# Side-chain choices for a minibinder against proteasome assembly chaperone 3

This site on proteasome assembly chaperone 3 from Trichosporonaceae poses a mixed chemical problem. Its strands expose largely nonpolar side chains, while the bordering loops present charges and backbone groups that need either water or a hydrogen-bond partner. A binder has to cover the first kind of surface while satisfying the second.

Target sequence: MSLLEESFDAPAPAPAPLPAAPPAPIQTFSLRREIGGLPTELLIQSFDDRILIVVTQSGKVGCLTQASLPQVHQLLAPPSSAPSDAQLAALPPPPASIALTPLLGSPPDAALHDLYVSQIATLVWWALQLAHAPRRAVVVGLALKNIGDGVTDEQRTRFGGVMDMVAAWPGPL

Starting 64-residue minibinder: GLTKEEAKEKYAKLYGVKEFTEIIVLRKKGPYAVLYPAEDVELFFIFYFDKDDYYLDKRIYQIN

Computed backbone of the complex, before any changes:
């Protein structure tokens, strides 16, 4: 499990880089957790025109989808109380008007993929709203090994685990 | 520092990529990122460049 080898040159034999360059030009949030026994990695990078987010199990980008929502469309706040699963019940509801544009790949279960992408994007937009930052389209890379597998509890753990990781993002600096 | 074309050439040689296909550019005032799937080798590159098109960094994922 290299830590998102994406931050470095080719895997390698190369010696350690010279002393670190000045602070990275792109502010990056990274998180690693196990969800249902599977190592899961999150990357969020904020740009002026878009947010890039990648959620991956096994270092794959999976399907890449752009989610967009007009700035004038209001987000509903998460429910203030949690009925049966406190973590899942605290999510802002995804608006029905989210536009999804496929960029790369074809998910095996399009409806479930779209649900994940929509909820991920909604969490990102909620974080932007709390930070008083402009809403932007969200480019989502989603590569879960077994997105729809297992019984209901396993599916809830997987979905909730992913959303807990995304919700840990404090927003753009 | 490497220019954008020098960086693309360096990593195309290193990974055996015939051609990088640009699918999207992510912009910030100053730096930007370009998303390049390289399907011939089943890799997905993100390259980061400064405002003058000099290479800053890269990330690599597998496509499949």

All structures and binding outcomes here are computed predictions, and none comes from an assay. Each step modifies the reference, the best design so far, and is compared with it.

## 1. Arg59Ile

Binder Arg59, on the fourth strand, rests against target Leu43. With Arg59Ile, predicted affinity falls sharply, and the starting design remains the reference. The variant cannot be placed reliably on the target, so its contacts are unknown. A short, branched side chain may lack the reach this position needs.

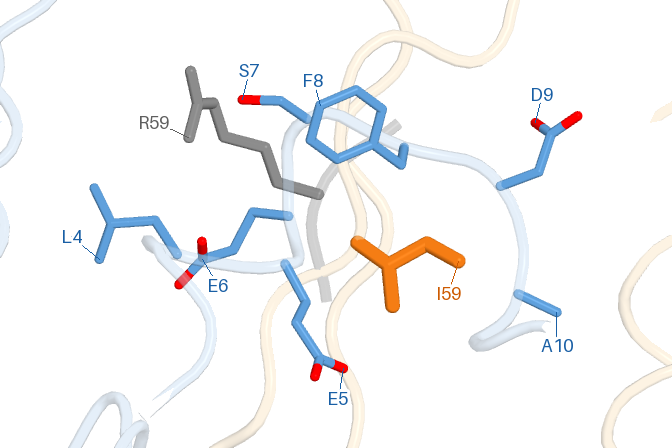
Arg59Ile is overlaid on the earlier pose, with the old side chain gray, the new one orange and target residues Leu4 to Ala10 blue. The close-ups each come from a single predicted structure, whose polar contacts are dashed; the text counts only contacts that most of the models share.

## 2. Ile46Leu and Lys58Gln

Binder Ile46, on the third strand, grazes target Leu52, while Lys58, on the fourth, has no lasting target contact. The two replacements probably make a worse binder and are dropped. Leu46 sits more firmly against Leu52, but binder Phe44 loses target Leu104. The local gain may disturb nearby packing, though neither replacement is tested alone.

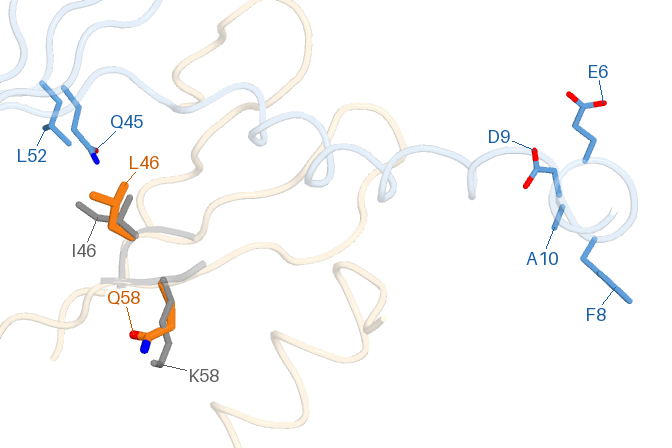
Ile46Leu and Lys58Gln are shown with target residues including Phe8, Gln45 and Leu52.

## 3. Leu14Glu and Phe44Leu

Binder Phe44, on the third strand, covers target Val61, Leu64 and Leu104, while Leu14, in the binder's helix, makes no steady contact. The pair probably leaves the binder holding the target more tightly, and this variant becomes the reference. Leu44 keeps Val61 and Leu64 but gives up Leu104. A smaller nonpolar group may fit this patch better, although Glu14 could also contribute.

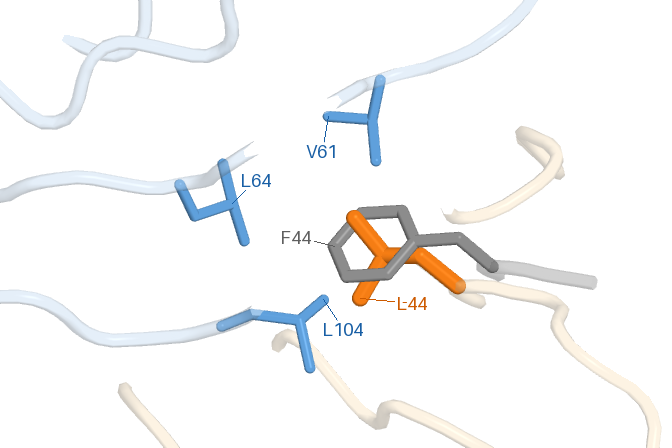
Phe44Leu is shown with target Val61, Leu64 and Leu104.

## 4. Asn64Asp

The binder's last residue, Asn64, lies against target Gly62. Engagement likely remains steady with Asn64Asp, so the reference stands. Asp64 makes a backbone hydrogen bond to target Lys60, but its added charge brings no evident benefit.

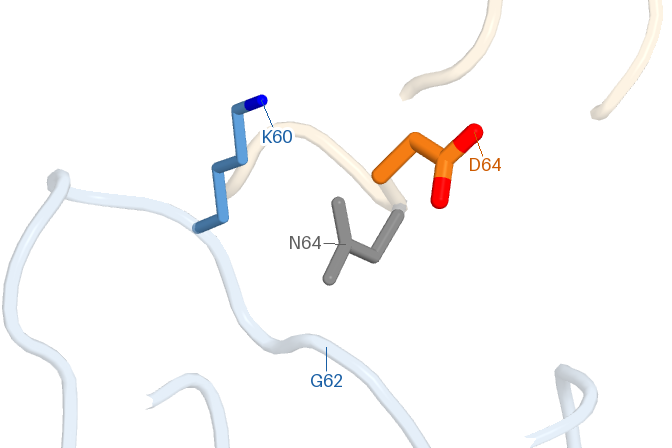
Asn64Asp is shown with target Lys60 and Gly62.

## 5. Leu2Phe and Leu44Glu

Binder Leu2 is a loop residue without a stable target contact, whereas Leu44 meets target Val61 and Leu64. If tested, this pair of replacements should come out far behind the reference, and it is not kept. No dependable bound arrangement emerges. Burying a carboxylate against nonpolar side chains is the likely cost, though an effect of Phe2 cannot be excluded.

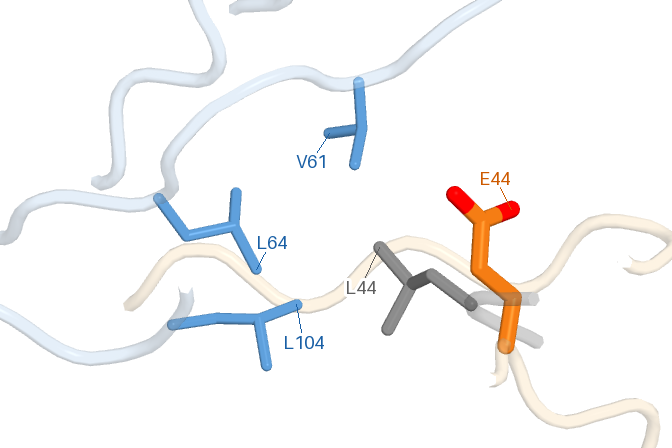
Leu44Glu is overlaid on the earlier pose beside target Val61, Leu64 and Leu104.

## 6. Leu44Arg and Gln62Leu

Binder Leu44 again starts on target Val61 and Leu64. Gln62, on the binder's fourth strand, touches target Lys60 and pairs with the backbone of Val61. For the double variant, the interface is predicted to bind far worse, and the reference is unchanged.

Arg44 hydrogen-bonds to the backbone of target Gly62 and reaches Leu104, abandoning leucine's partners. Leu62 keeps the old contacts and adds a backbone bond to target Gly59. Elsewhere, binder Val25 and Leu35 gain target Arg50 and Leu64 respectively, while binder Ile63 loses Leu104. Together with step 5, this suggests that position 44 tolerates neither charge.

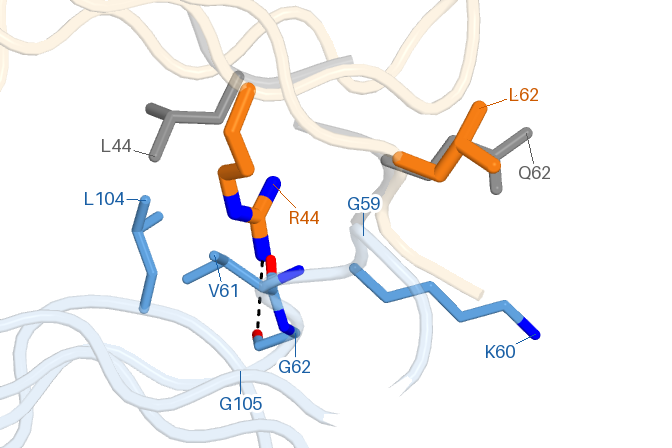
Leu44Arg and Gln62Leu are shown near target Gly59 to Gly62 and Leu104, with the old binder overlaid on the new pose.

## 7. Lys28Gly

Binder Lys28, in the loop after the first strand, only brushes target Ser46, Phe47 and Asp48. Through Lys28Gly, computed affinity rises, and the replacement is carried forward. Gly28 stays lightly in touch with Phe47 and Asp48, and neighbouring binder Lys29 gains a salt bridge to Asp48. Glycine's backbone freedom may let the loop aim that lysine better.

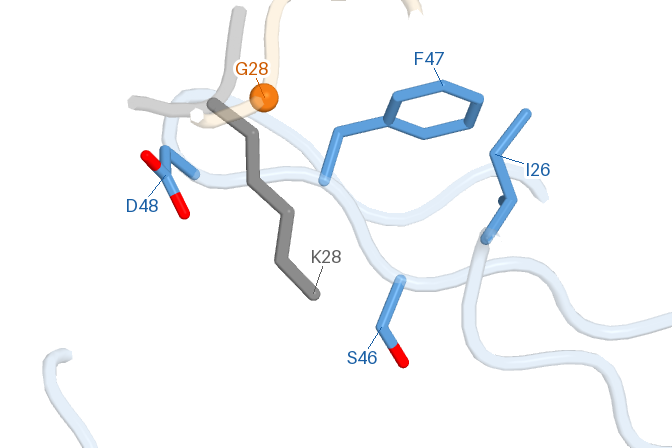
Lys28Gly is shown with target Ile26, Ser46, Phe47 and Asp48.

## 8. Tyr54Asn and Gln62Leu

Binder Tyr54, in a loop, has no regular target partner, while Gln62 bonds to the backbones of target Gly59 and Val61 and leans on Lys60. The pair is probably neutral for binding and is not adopted. Leu62 preserves those contacts, Asn54 makes none, and binder Pro31 gains target Pro25. Backbone pairing seems to matter most at position 62, which points to Arg44 as the liability in step 6.

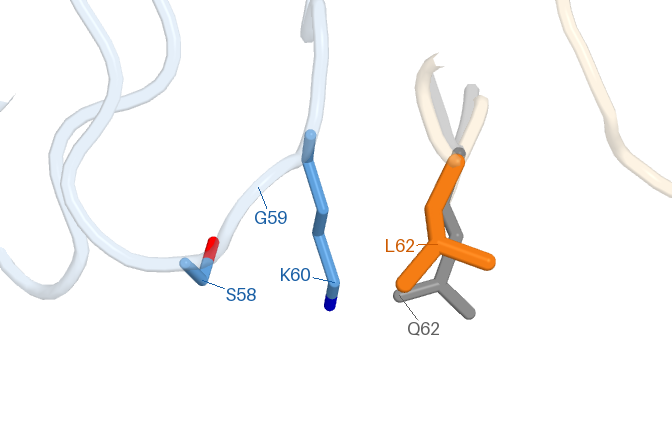
Gln62Leu is shown with target Ser58, Gly59 and Lys60.

## 9. Lys29Arg and Tyr48Ser

Binder Lys29 holds target Asp48 through a salt bridge and a backbone hydrogen bond. Binder Tyr48, on the third strand, lies against target Ile26 and Gln45 and hydrogen-bonds to the latter. These replacements probably loosen binding, and both are set aside.

Arg29 now only skims Asp48, Ser48 keeps just a faint contact with Ile26, and binder Gln62 loses its bond to target Gly59. Serine is presumably too short to stand in for tyrosine, but either replacement could account for the decline.

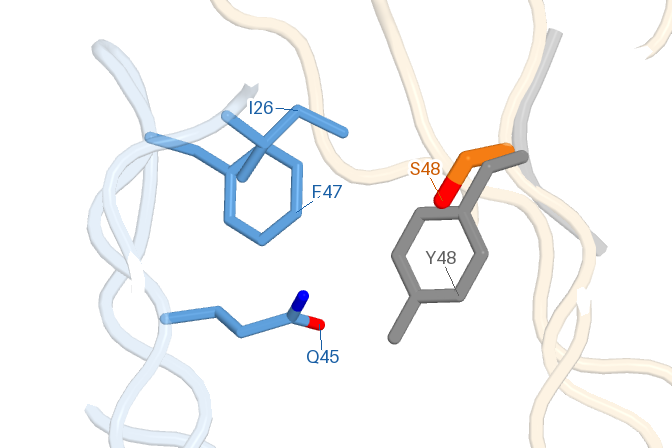
Tyr48Ser is shown with target Ile26, Gln45 and Phe47.

## 10. Pro31Val and Pro37Gln

On the binder's second strand, Pro31 contacts target Pro23 and Ile26, and Pro37 contacts target Leu104. The double variant's engagement likely intensifies, and it becomes the reference.

Val31 meets target Pro25 and Ile26, Gln37 retains Leu104, and binder Ile23 joins it there. However, the binder loses the Lys29 salt bridge, Tyr48's contact with Ile26 and Tyr61's contact with target Lys60, so contacts alone do not explain the result. Removing prolines restores backbone amide hydrogens and may make the strand more regular, with credit belonging to the pair.

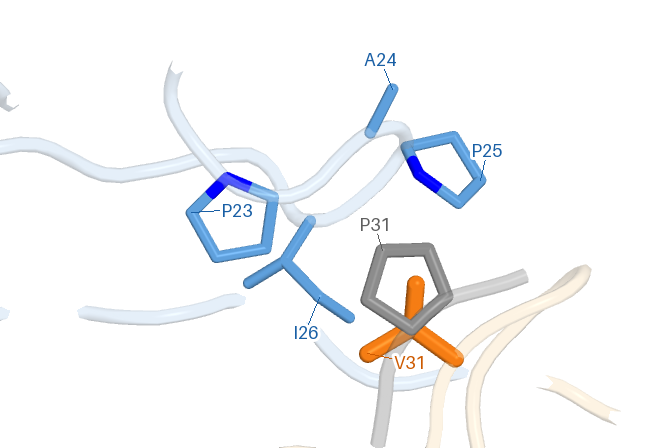
Pro31Val is shown with target Pro23, Ala24, Pro25 and Ile26.

## 11. Arg59Met and Gln62Tyr

Binder Arg59 touches target Leu43, and Gln62 runs alongside target Gly59 to Val61. If tested, the double replacement should finish level with the reference, which stays. Both new residues keep the old contacts. Methionine's ability to substitute suggests that position 59 needs a long, flexible chain more than a charge.

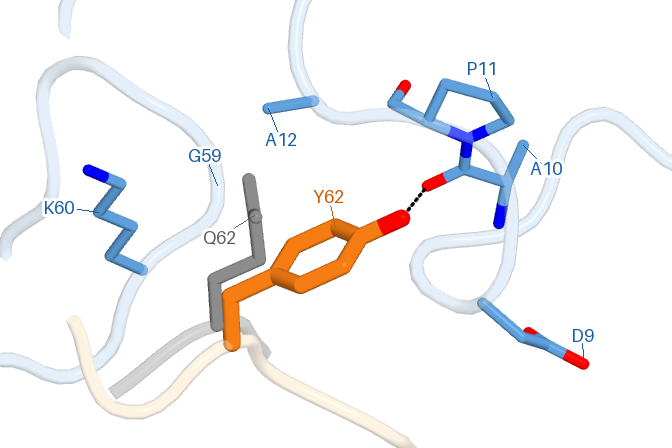
Gln62Tyr is shown with target Asp9 to Ala12, Gly59 and Lys60.

## 12. Arg27Lys

Binder Arg27, on the first strand, pairs with the backbones of target Asp48 and Asp49. For Arg27Lys, the modelled interface binds about the same, so arginine stays. Lys27 keeps hydrogen bonds to both and rests on Asp49, although backbone pairing with Asp49 lapses. Binder Gln62 also loses target Gly59 and Lys60, and binder Ile63 loses target Gly62, without apparent cost.

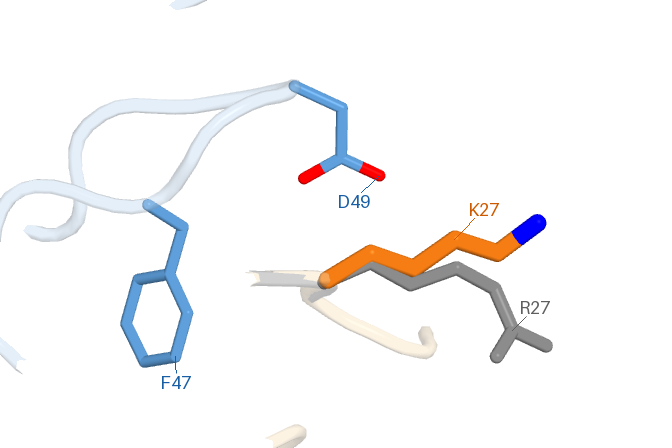
Arg27Lys is shown with target Phe47 and Asp49.

## 13. Arg27Val

The same binder arginine, paired with target Asp48 and Asp49, now becomes valine. Predicted affinity holds steady, and the reference is retained. Val27 preserves the backbone bonds and nestles against Asp49, while binder Ile23 loses target Leu104. Despite the acidic neighbours, positive charge appears dispensable at position 27.

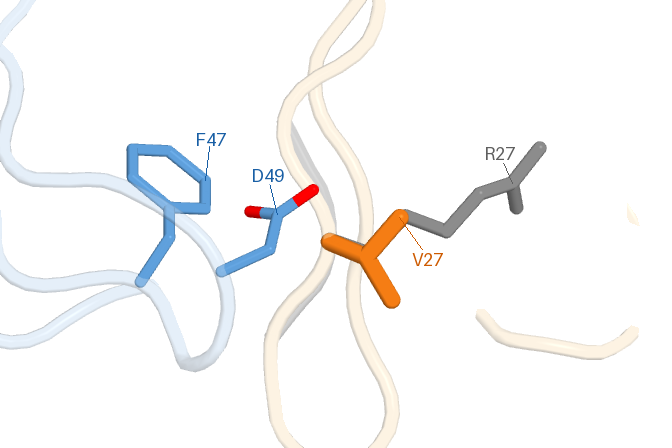
Arg27Val is shown with target Phe47 and Asp49.

## 14. Val31Met and Arg59Lys

Binder Val31 sits on target Pro25 and Ile26, and binder Arg59 on target Leu43. This pair is probably a neutral change and is not carried forward. Met31 keeps Ile26 and trades Pro25 for target Phe47, perhaps an even exchange. Lys59 still reaches Leu43, consistent with a preference for length there.

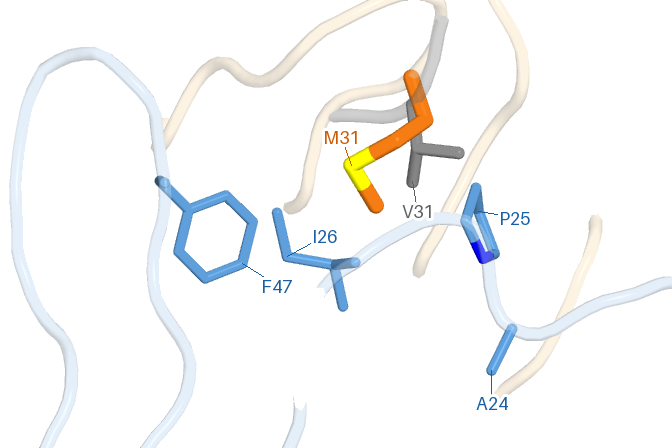
Val31Met is shown with target Ala24, Pro25, Ile26 and Phe47.

## 15. Leu56Ala and Ile63Thr

Binder Leu56, on the fourth strand, has no persistent target contact. Ile63, in the binder's tail, pairs with the backbone of target Gly62 and touches Leu104. The replacements probably leave binding about as tight, and the reference stands.

Thr63 keeps Leu104 but loses the backbone bond, and binder Gln62 loses its bond to target Gly59. The return of the binder's Lys29 salt bridge and Tyr61's contact with target Lys60 may compensate.

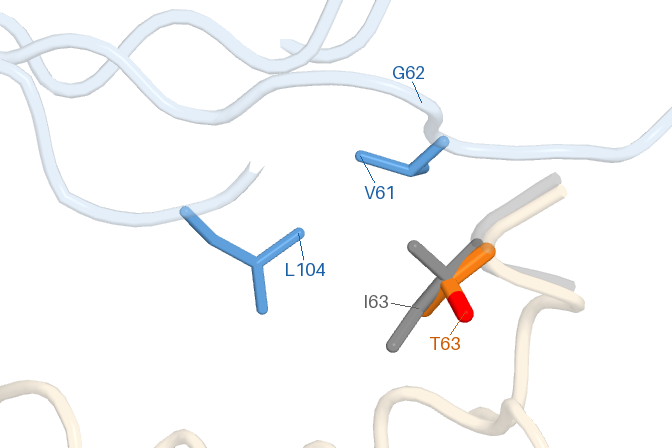
Ile63Thr is shown with target Val61, Gly62 and Leu104.

## 16. Ile23Tyr

Binder Ile23, on the first strand, fits against target Leu103 and Leu104. With Ile23Tyr, engagement likely fades greatly, so isoleucine stays. Tyr23 retains only Leu104. Binder Leu44 loses target Leu64 and binder Ile63 loses its bond to target Gly62, although binder Tyr61 regains target Lys60. The bulky ring may wedge neighbouring parts of the interface apart.

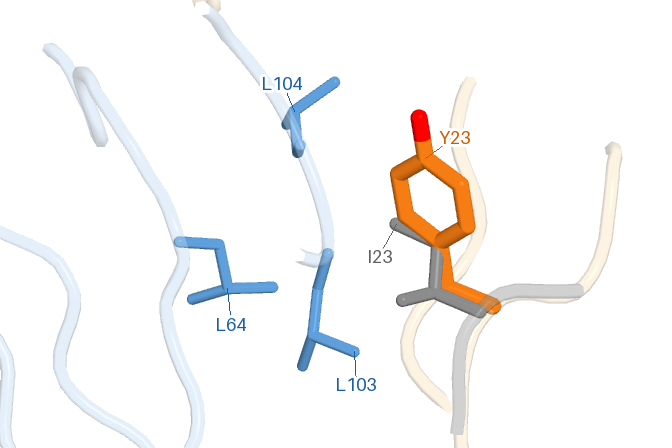
Ile23Tyr is shown with target Leu64, Leu103 and Leu104.

## 17. Arg27Val and Val31Phe

Binder Arg27 bonds to target Asp48 and Asp49, while Val31 covers target Pro25 and Ile26. For this variant, the interface is expected to bind much as before, and the reference holds. Val27 keeps hydrogen bonds to both aspartates, though backbone pairing remains only with Asp48. Phe31 meets target Ile26 and Phe47, and binder Tyr48 recovers Ile26. Position 31 seems to have room for a ring without profiting from it.

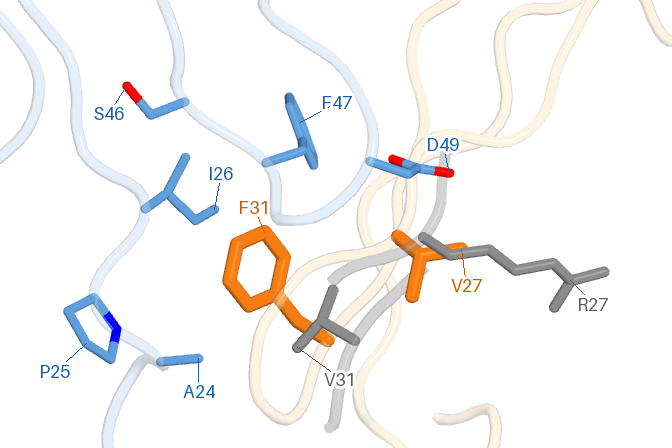
Arg27Val and Val31Phe are shown with target residues including Pro25, Ile26, Phe47 and Asp49.

## The final design and what the target favors

The best design overall comes from step 10 and carries Leu14Glu, Lys28Gly, Pro31Val, Pro37Gln and Phe44Leu. It is predicted to bind far better than the start, with a confidently modelled interface.

Final sequence: GLTKEEAKEKYAKEYGVKEFTEIIVLRGKGVYAVLYQAEDVELLFIFYFDKDDYYLDKRIYQIN

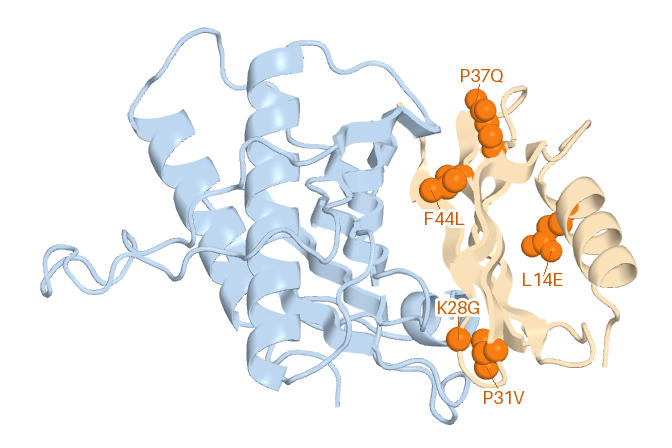
The final complex is shown with the target pale blue, the binder pale orange and side chains that differ from the start as orange spheres.

The predictions favor medium-sized aliphatic side chains on the target's leucine-rich patch: binder Leu44 against target Val61 and Leu64, and binder Ile23 against target Leu103 and Leu104. Binder position 59 suits a long, flexible chain over target Leu43, whether arginine, lysine or methionine. Position 31 accepts nonpolar groups of several sizes against target Ile26. Binder Leu26, Ala33, Leu35 and Tyr61 add further packing, but alternatives to them are untested.

Backbone hydrogen bonds join binder position 27 to target Asp48 and Asp49, and binder position 62 to target Gly59 and Val61, and both positions accept varied side chains. The models also favor glycine at binder position 28 and, as a pair, replacement of the second strand's prolines.

They argue against charge at binder position 44, tyrosine at 23 and isoleucine at 59. Tyr48Ser with Lys29Arg, and Ile46Leu with Lys58Gln, are also predicted to weaken binding and are best avoided.